Mutations in a minibinder against ribosome-binding factor A

The target was ribosome-binding factor A from Lentisphaerota: MAVDRLKRVNELLRRELSRVFEVLVNPECQSLVTITDVRVAPDLRDATVFVSVYGDEQASQAVLALLAKKRSQIQHAMSRKVILKYTPRLRFELDQTAAKADRVMAILESLQLEEGGERAPAEPKTATGDDLA

The starting minibinder had this sequence: MKKKLLKKFKKIYNFLDKFAKKNPSLKRQMKYDYKEIVKRFYKNPKKGAELMVRFLIMNYVLAEPYMTKKDIKQFYKDMLKFLKIYKKIMSQ

Folding the sequences together gives this model.
């Protein structure tokens, strides 16, 4: 029961924060920002908002800086749309997707070079499946 | 080249979408992002194509925990074909 309620709150917050981002965040970004997960604390006082940015590392850092700058405004907009016992304090983090995506892109680039025949160096490591986690 | 890239983009998006079933809100967000990237591709093909690459890889990472080894191999196979077309577009 408590786990099911938190799961529902996480999904509600993710949905409503996504709409807030469309108004307050995305118009100021050159890239797209997506909320991938929200994890609210069991006492409903804090929530971590995990984001991914469709851009390079510089774009990701710019987005995090923008989110930190707009935190109070985002929290206020969320509280007007979502009625909870407490308005959770938001913390924004890049999800692990960006680091994993960089590794996947590196694998693809290595495989593309082998396929293209430009260079056939020593075989790339076959541990890519183990290391992607 | 642009039509071919977009067709491959849609194919891989549809493949990844099958694995978004755990969280319907994320599935809806993925569809929104897909549509926005397509719009941006029509306005600026090179910038749109860059967003396509990042979108596909990041959503693969999110989908990967729900994929079999066969599914992972299929993604890489399709993505390599996509990147061949992408490379041609970026060199123009």
């Amino acid at each position: 029961m408590a786990v099911d309620r938190l799961k529902r709150v996480n999904e509600l917050l993710r949905r409503e924060l996504s709409r807030v981002f469309e108004v307050l965040v995305n118009p100021e970004c050159q890239s797209l920002v997506t909320i991938t997960d929200v994890r609210v604390a069991p006492d409903l006082r804090d929530a971590t908002v995990f984001v991914s940015v469709y851009g390079d590392e510089q774009a990701s850092q710019a987005v995090l800086a923008l989110l930190a700058k707009k935190r109070s405004q985002i929290q206020h907009a969320m509280s007007r749309k979502v009625i909870l016992k407490y308005t959770p304090r938001l913390r924004f983090e890049l999800d692990q997707t960006a680091a994993k995506a960089d590794r996947v892109m590196a694998i693809l680039e290595s495989l593309q070079l082998e396929e293209g025949g430009e260079r056939a160096p020593a075989e790339p490591k076959t541990a890519t499946g183990d290391d992607l986690a | 080249m642009k039509k071919k890239l977009l067709k491959k983009f849609k194919k891989i998006y549809n493949f990844l979408d099958k694995f978004a079933k755990k969280n319907p809100s994320l599935k809806r967000q993925m569809k929104y992002d897909y549509k926005e990237i397509v719009k941006r591709f029509y306005k600026n093909p090179k910038k749109g194509a860059e967003l396509m690459v990042r979108f596909l890889i990041m959503n693969y990472v999110l989908a990967e925990p729900y994929m079999t080894k066969k599914d992972i191999k299929q993604f890489y196979k399709d993505m390599l074909k996509f990147l061949k077309i992408y490379k041609k577009i970026m060199s123009q």

Every structure and every binding outcome described here was predicted by computation rather than measured.

We begin with I57L+E64V. Carrying these mutations, the binder was predicted to attach more firmly than the starting design. In its third helix, I57 had rested against target A101, V104, M105 and L108. Leucine kept all but L108, and the neighbouring binder M58 gained contact with target A98. Position 64 had no steady partner before or after. Leucine may have seated the helix better, though the two mutations were not separated. This design became the template, meaning the best so far and the basis for further mutations.

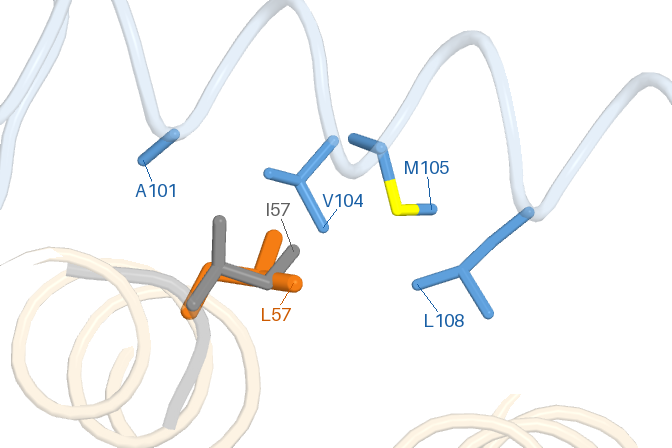
Binder mutation I57L beside target A101, V104, M105 and L108, with the old side chain in gray, the new one in orange and target residues in blue. In every panel, a dashed line is a polar contact in that particular model; only those that persist from model to model count as bonds in the text.

Introduced into this template, L26Y+L57W+V61Y was a large setback for predicted binding. Binder L26 had only grazed the target, but L57 and V61 had fitted against the target helix bearing T97, K100, A101, V104 and M105. With aromatic rings in their places, the binder could not be reliably positioned at all. Crowding against that helix was a plausible cause.

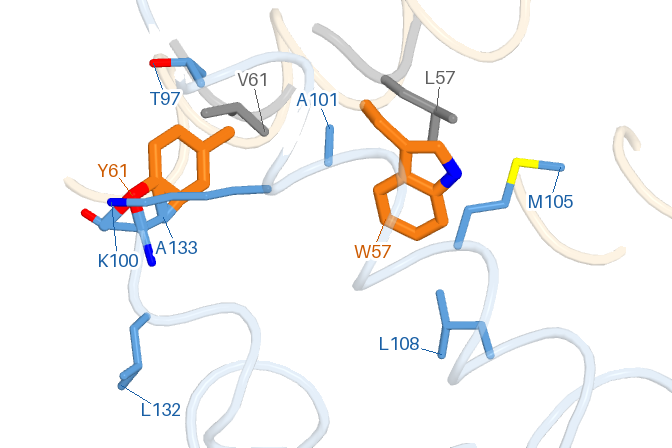
Binder mutations V61Y+L57W with target T97, K100, A101, M105 and L108.

Next came R28F+L83F, likely a poorer binder than the template. Binder R28 had formed a salt bridge with target E22 while lying against R19, despite their like charges. Phenylalanine, having no charge, lost the bridge and merely brushed target R15. In the binder's fourth helix, F83 kept target M105 but traded L108 for E109, and binder K87 lost its hydrogen bond to target Q112. Either site could have been responsible.

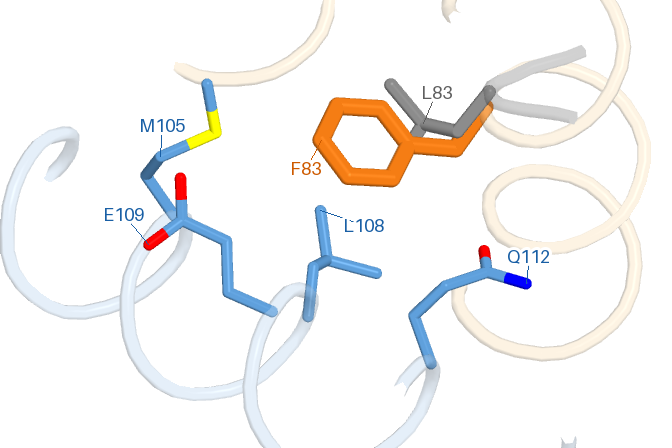
Binder mutation L83F with target M105, L108, E109 and Q112.

With R54T+L83T, the binder was expected to hold the target less firmly. Binder R54 had lain against target Y54 and G55, whereas the shorter threonine reached only Y54. Binder T83 made a hydrogen bond to target Q112 but gave up the leucine's contacts with M105 and L108. The new polar contact apparently did not repay the lost packing.

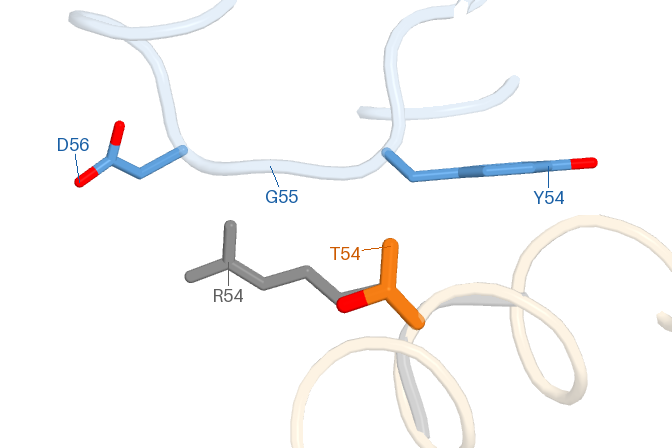
Binder mutation R54T with target Y54, G55 and D56.

In the binder's second helix, Q29T+D33S was a predicted improvement for binding. Threonine touched target T34, as glutamine had. Serine stayed against target Y54 but lost the aspartate's hydrogen bonds to T34 and Y54, while binder R40 gained hydrogen bonds to the backbone of target N26 and S31. Burying a charge is costly, so removing the aspartate may have been worth more than its bonds. Both mutations entered the template.

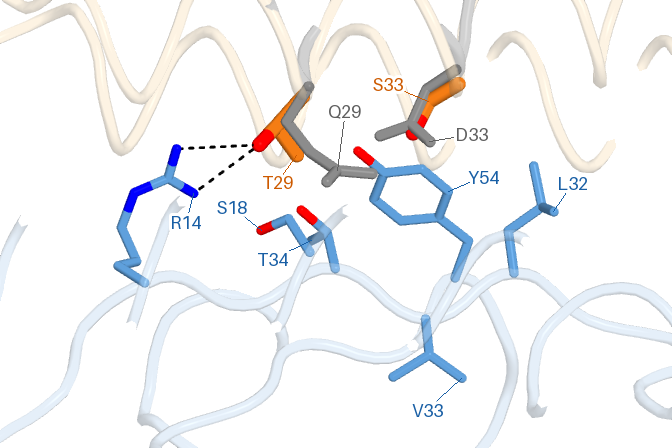
Binder mutations D33S+Q29T with target R14, S18, L32, V33, T34 and Y54.

R40Y+F55V+M58Q gave what was likely a far poorer binder than the template. Binder R40 had bonded to the backbone of target N26, Q30 and S31 and leaned on L32, and tyrosine held no lasting contact there. Binder V55 still touched target Y54, and Q58 exchanged some of methionine's packing for hydrogen bonds to target S52 and the V53 backbone. The binder also shifted, and its E36 left target L32. Losing the arginine's anchorage may have contributed.

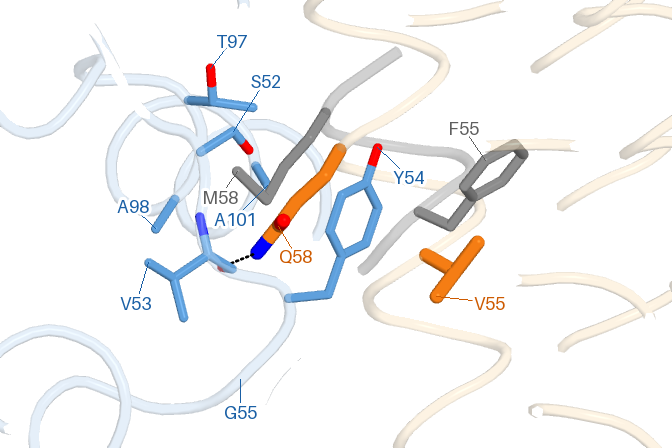
Binder mutations M58Q+F55V with target S52, V53, Y54, T97 and A98.

Carrying S25T+T29Q, the binder was predicted to attach more firmly. Binder S25 had hydrogen bonded to target E11 and R14, while threonine simply rested against R14. Glutamine, back at position 29, now reached beyond target T34 to S18 and I35 and bonded to the I35 backbone. That longer reach onto a target strand may have outweighed the lost bonds, including the one from binder R40 to the target S31 backbone. This design became the template.

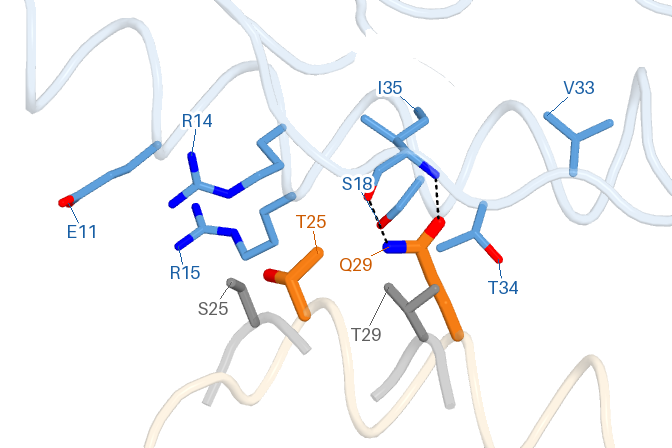
Binder mutations T29Q+S25T with target E11, R14, S18, T34 and I35.

R28K+F55Y was a severe setback for modelled binding. In the template, binder R28 had paired with target E22, and F55 had sat against target Y54. The variant had no dependable placement, so there were no new contacts to explain the result. Lysine kept the charge and tyrosine kept the ring, which showed how little chemical resemblance guaranteed here.

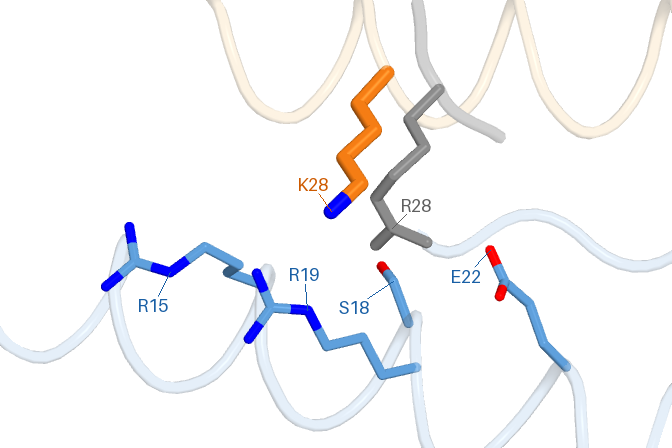
Binder mutation R28K with target R15, S18, R19 and E22.

Then came S33Y+L51T, likely a much poorer binder than the template. Where binder S33 had touched only target Y54, tyrosine spread across L32, V33, T34 and Y54 and bonded to N26 and the V33 backbone. Binder position 51 made only glancing contact either way, and binder E36 lost target L32. The ring may have intruded on space its neighbours needed, but the added contacts alone did not account for so large a decline.

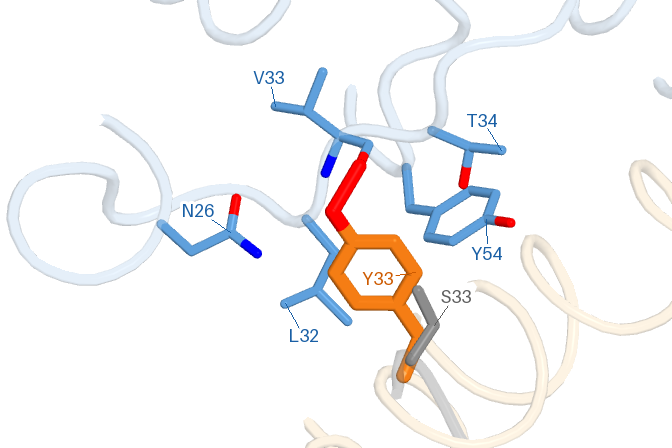
Binder mutation S33Y with target N26, L32, V33, T34 and Y54.

With L51E+F55A, the binder was computed to attach far less firmly. Binder E51 stayed at the fringe, like the leucine before it. Alanine still touched target Y54, though a methyl group offers much less surface than a ring. The second helix's contacts changed too: binder Q29 left target S18 and engaged Y54, and binder R28 lost target R19 and E22. Thinner packing around target Y54, or a new charge beside it, may have unsettled the wider interface.

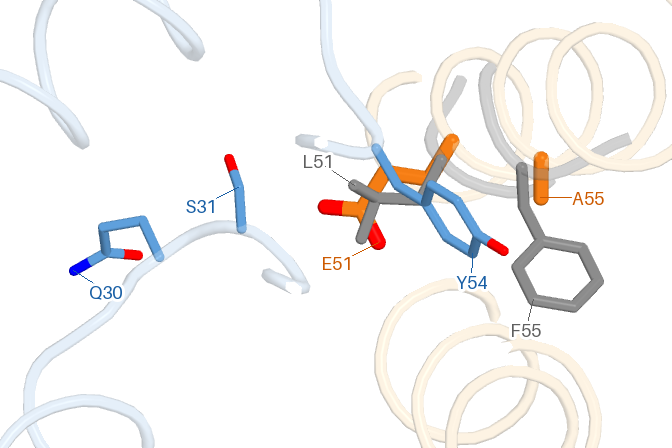
Binder mutations L51E+F55A with target Q30, S31 and Y54.

Introduced into the same template, Q29K+R54P was a major setback for predicted binding. Lysine kept target T34 but lost S18 and the backbone bond to I35. Proline remained against target Y54 and G55, without the hydrogen bond to the G55 backbone or the salt bridge to D102 that arginine had made in this template. Proline also lacks the amide hydrogen a helix relies on, so it may have distorted the binder's third helix.

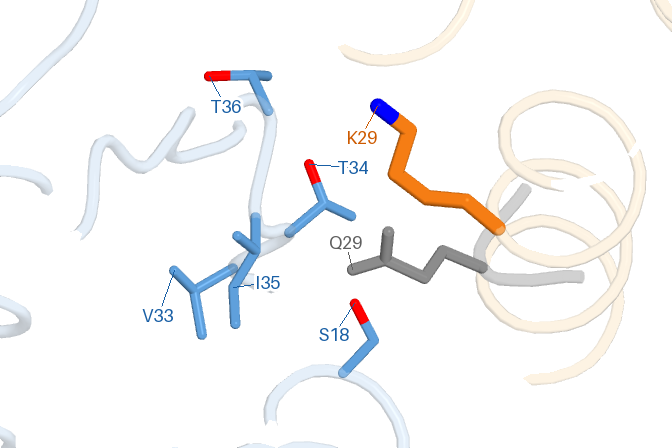
Binder mutation Q29K with target S18, V33, T34, I35 and T36.

M58F+V64E+Q74E made a binder likely on par with the template, which was retained. Binder F58 kept methionine's contacts with target S52, V53, Y54, T97 and A98 and added A101. Meanwhile binder S33 lost target Y54, and binder L62 lost target T97. Positions 64 and 74 had no stable partners in either design. The site around position 58 seemed to accept a ring, with gains and losses perhaps cancelling.

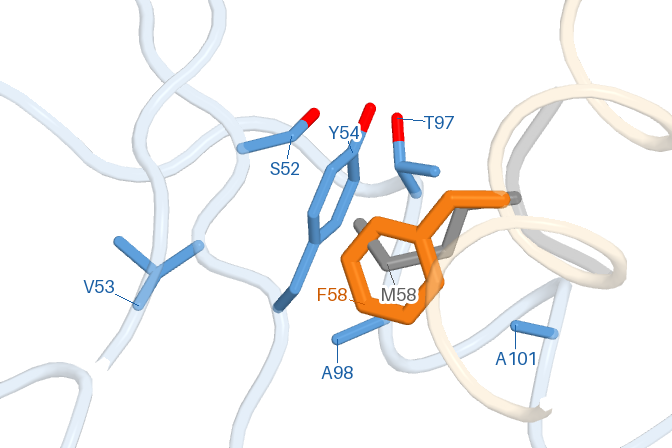
Binder mutation M58F with target S52, V53, Y54, T97, A98 and A101.

Carrying Q29E+M58Q, the binder was expected to attach about as firmly as before, and the template stayed. Glutamate preserved the bond to the target I35 backbone and added a salt bridge to R14 and a hydrogen bond to S18. Binder Q58 again bonded to target S52 and the V53 backbone. The cost of stripping water from these polar groups may have offset their bonds. The result also suggested that M58Q alone had not caused the decline with R40Y+F55V+M58Q.

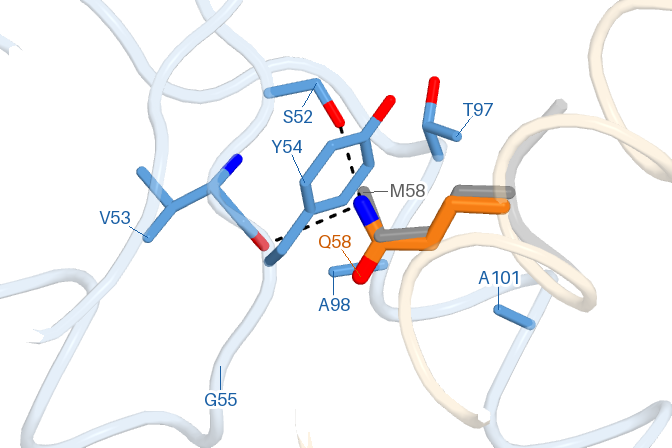
Binder mutation M58Q with target S52, V53, Y54, T97 and A98.

L26V+R40Y set predicted binding back sharply. Binder L26 had only skimmed target T34, so valine had little contact to lose. Binder R40, however, had bonded to the backbone of target N26, C29 and Q30 and lain against L32, and tyrosine again found no steady partner. Binder R28, Y32 and S33 lost contacts as well. Both designs containing R40Y fared far worse, which pointed to the arginine as an anchor, although it was never changed alone.

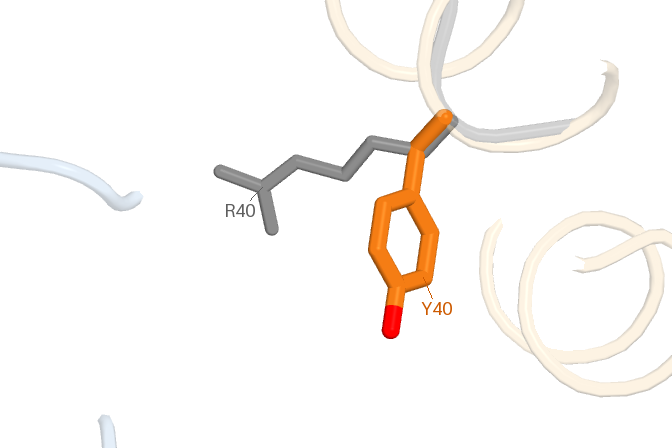
Binder mutation R40Y, with the old binder laid onto the new pose and no target residue near enough to be drawn.

N14K+N23D+K27R gave what was likely a better binder than the template. In a binder loop, N23 had made no persistent contact, whereas aspartate formed a salt bridge with target R14. Binder positions 14 and 27 had no steady target contact before or after. Binder L26 gained target T36, and binder Y32 lost target E22. The new charge pair was the most visible explanation, though indirect help from the other mutations remained possible. All three joined the template.

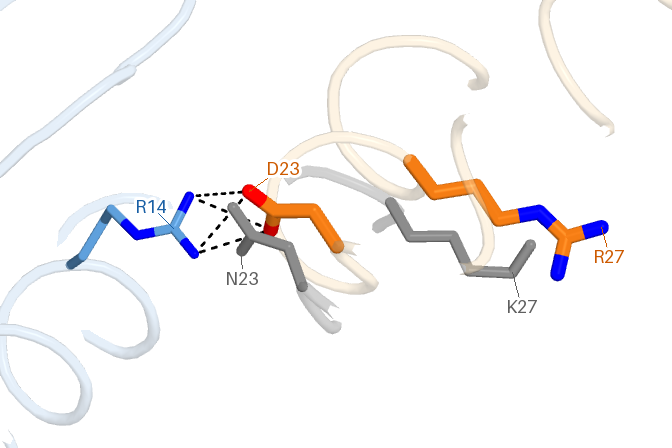
Binder mutations N23D+K27R with target R14.

With D23W+P65I, the binder was predicted to hold on far less firmly. Tryptophan gave up the salt bridge to target R14 and found nothing lasting in return, while neither residue at binder position 65 engaged the target steadily. The binder moved, its T25 leaving target R14 and its L26 leaving target T36. The aspartate may have been securing that end of the second helix, though replacing the proline could also have altered the binder's shape.

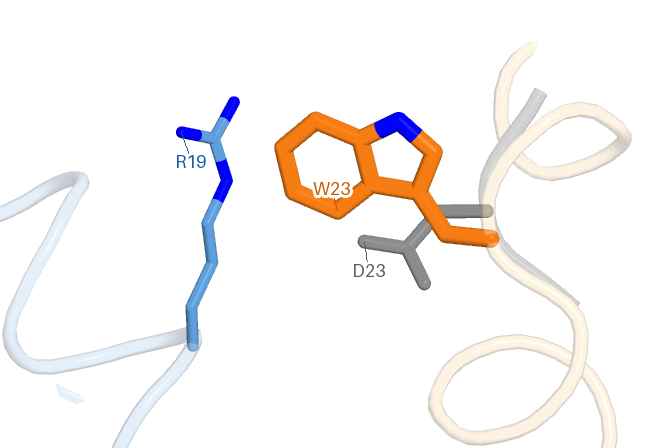
Binder mutation D23W with target R19, the old binder laid onto the new pose.

Introduced into the template, R54Q+L83V was a neutral change for computed binding and was not kept. Binder R54 had only light contacts in this template, and glutamine lay against target Y54 and bonded to the G55 backbone. Valine retained target M105 and exchanged L108 for Q112. Compared with the earlier threonines at these positions, this pair preserved more reach at 54 and a nonpolar side chain at 83, which may have been why it was tolerated.

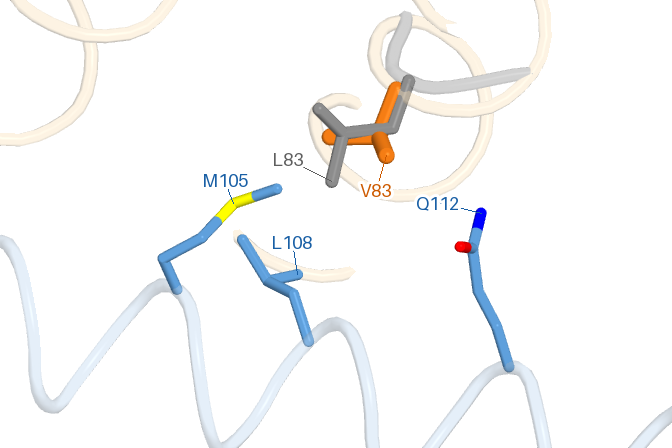
Binder mutation L83V with target M105, L108 and Q112.

D23Y+L80N produced what was likely a poorer binder than the template. Tyrosine, like tryptophan, lost the salt bridge to target R14 without replacing it. Binder L80 had nestled against target L108, L111 and Q112, whereas asparagine kept only Q112, to which it hydrogen bonded. The design thus gave up both a charge pair and nonpolar packing, and either loss could have mattered.

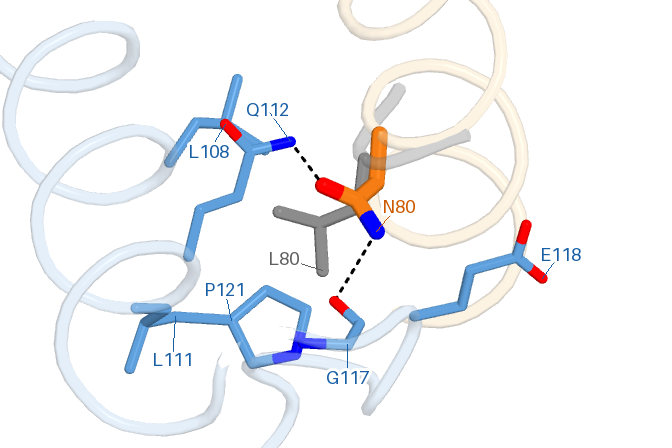
Binder mutation L80N with target L108, L111 and Q112.

The best design overall was therefore the template reached with N14K+N23D+K27R, and its predicted binding was far better than that of the start. Altogether it carried N14K+N23D+S25T+K27R+D33S+I57L+E64V, with position 29 back at glutamine.

Its sequence was: MKKKLLKKFKKIYKFLDKFAKKDPTLRRQMKYSYKEIVKRFYKNPKKGAELMVRFLLMNYVLAVPYMTKKDIKQFYKDMLKFLKIYKKIMSQ

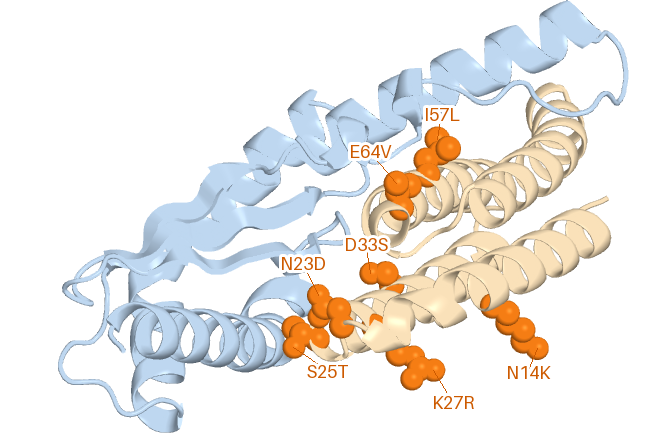
The whole final complex, with the target in pale blue, the binder in pale orange and the side chains that differ from the start as orange spheres.

So what did this target want from a binder? Along the target helix from T97 to Q112, the predictions favored a nonpolar face, supplied by binder L57, V61, Y76, M79, L80 and L83. Designs with aromatic rings at binder positions 57, 61 or 83, or short polar side chains at 80 or 83, fared worse. Around target Y54, the predictions favored phenylalanine at binder position 55 and a small, uncharged serine at 33. Binder position 58 was more forgiving, with methionine, phenylalanine and glutamine all appearing in comparable designs.

On the polar side, the predictions favored binder D23 opposite target R14, binder R28 opposite target E22, a glutamine or glutamate at binder position 29 to reach the target I35 backbone, and binder R40 to bond to the backbone around target Q30. Because mutations always came in groups, these preferences remained inferences. The changes to avoid, as far as the predictions went, were removing those polar anchors, replacing binder F55, putting proline at binder position 54, and adding bulk where a smaller side chain already fitted.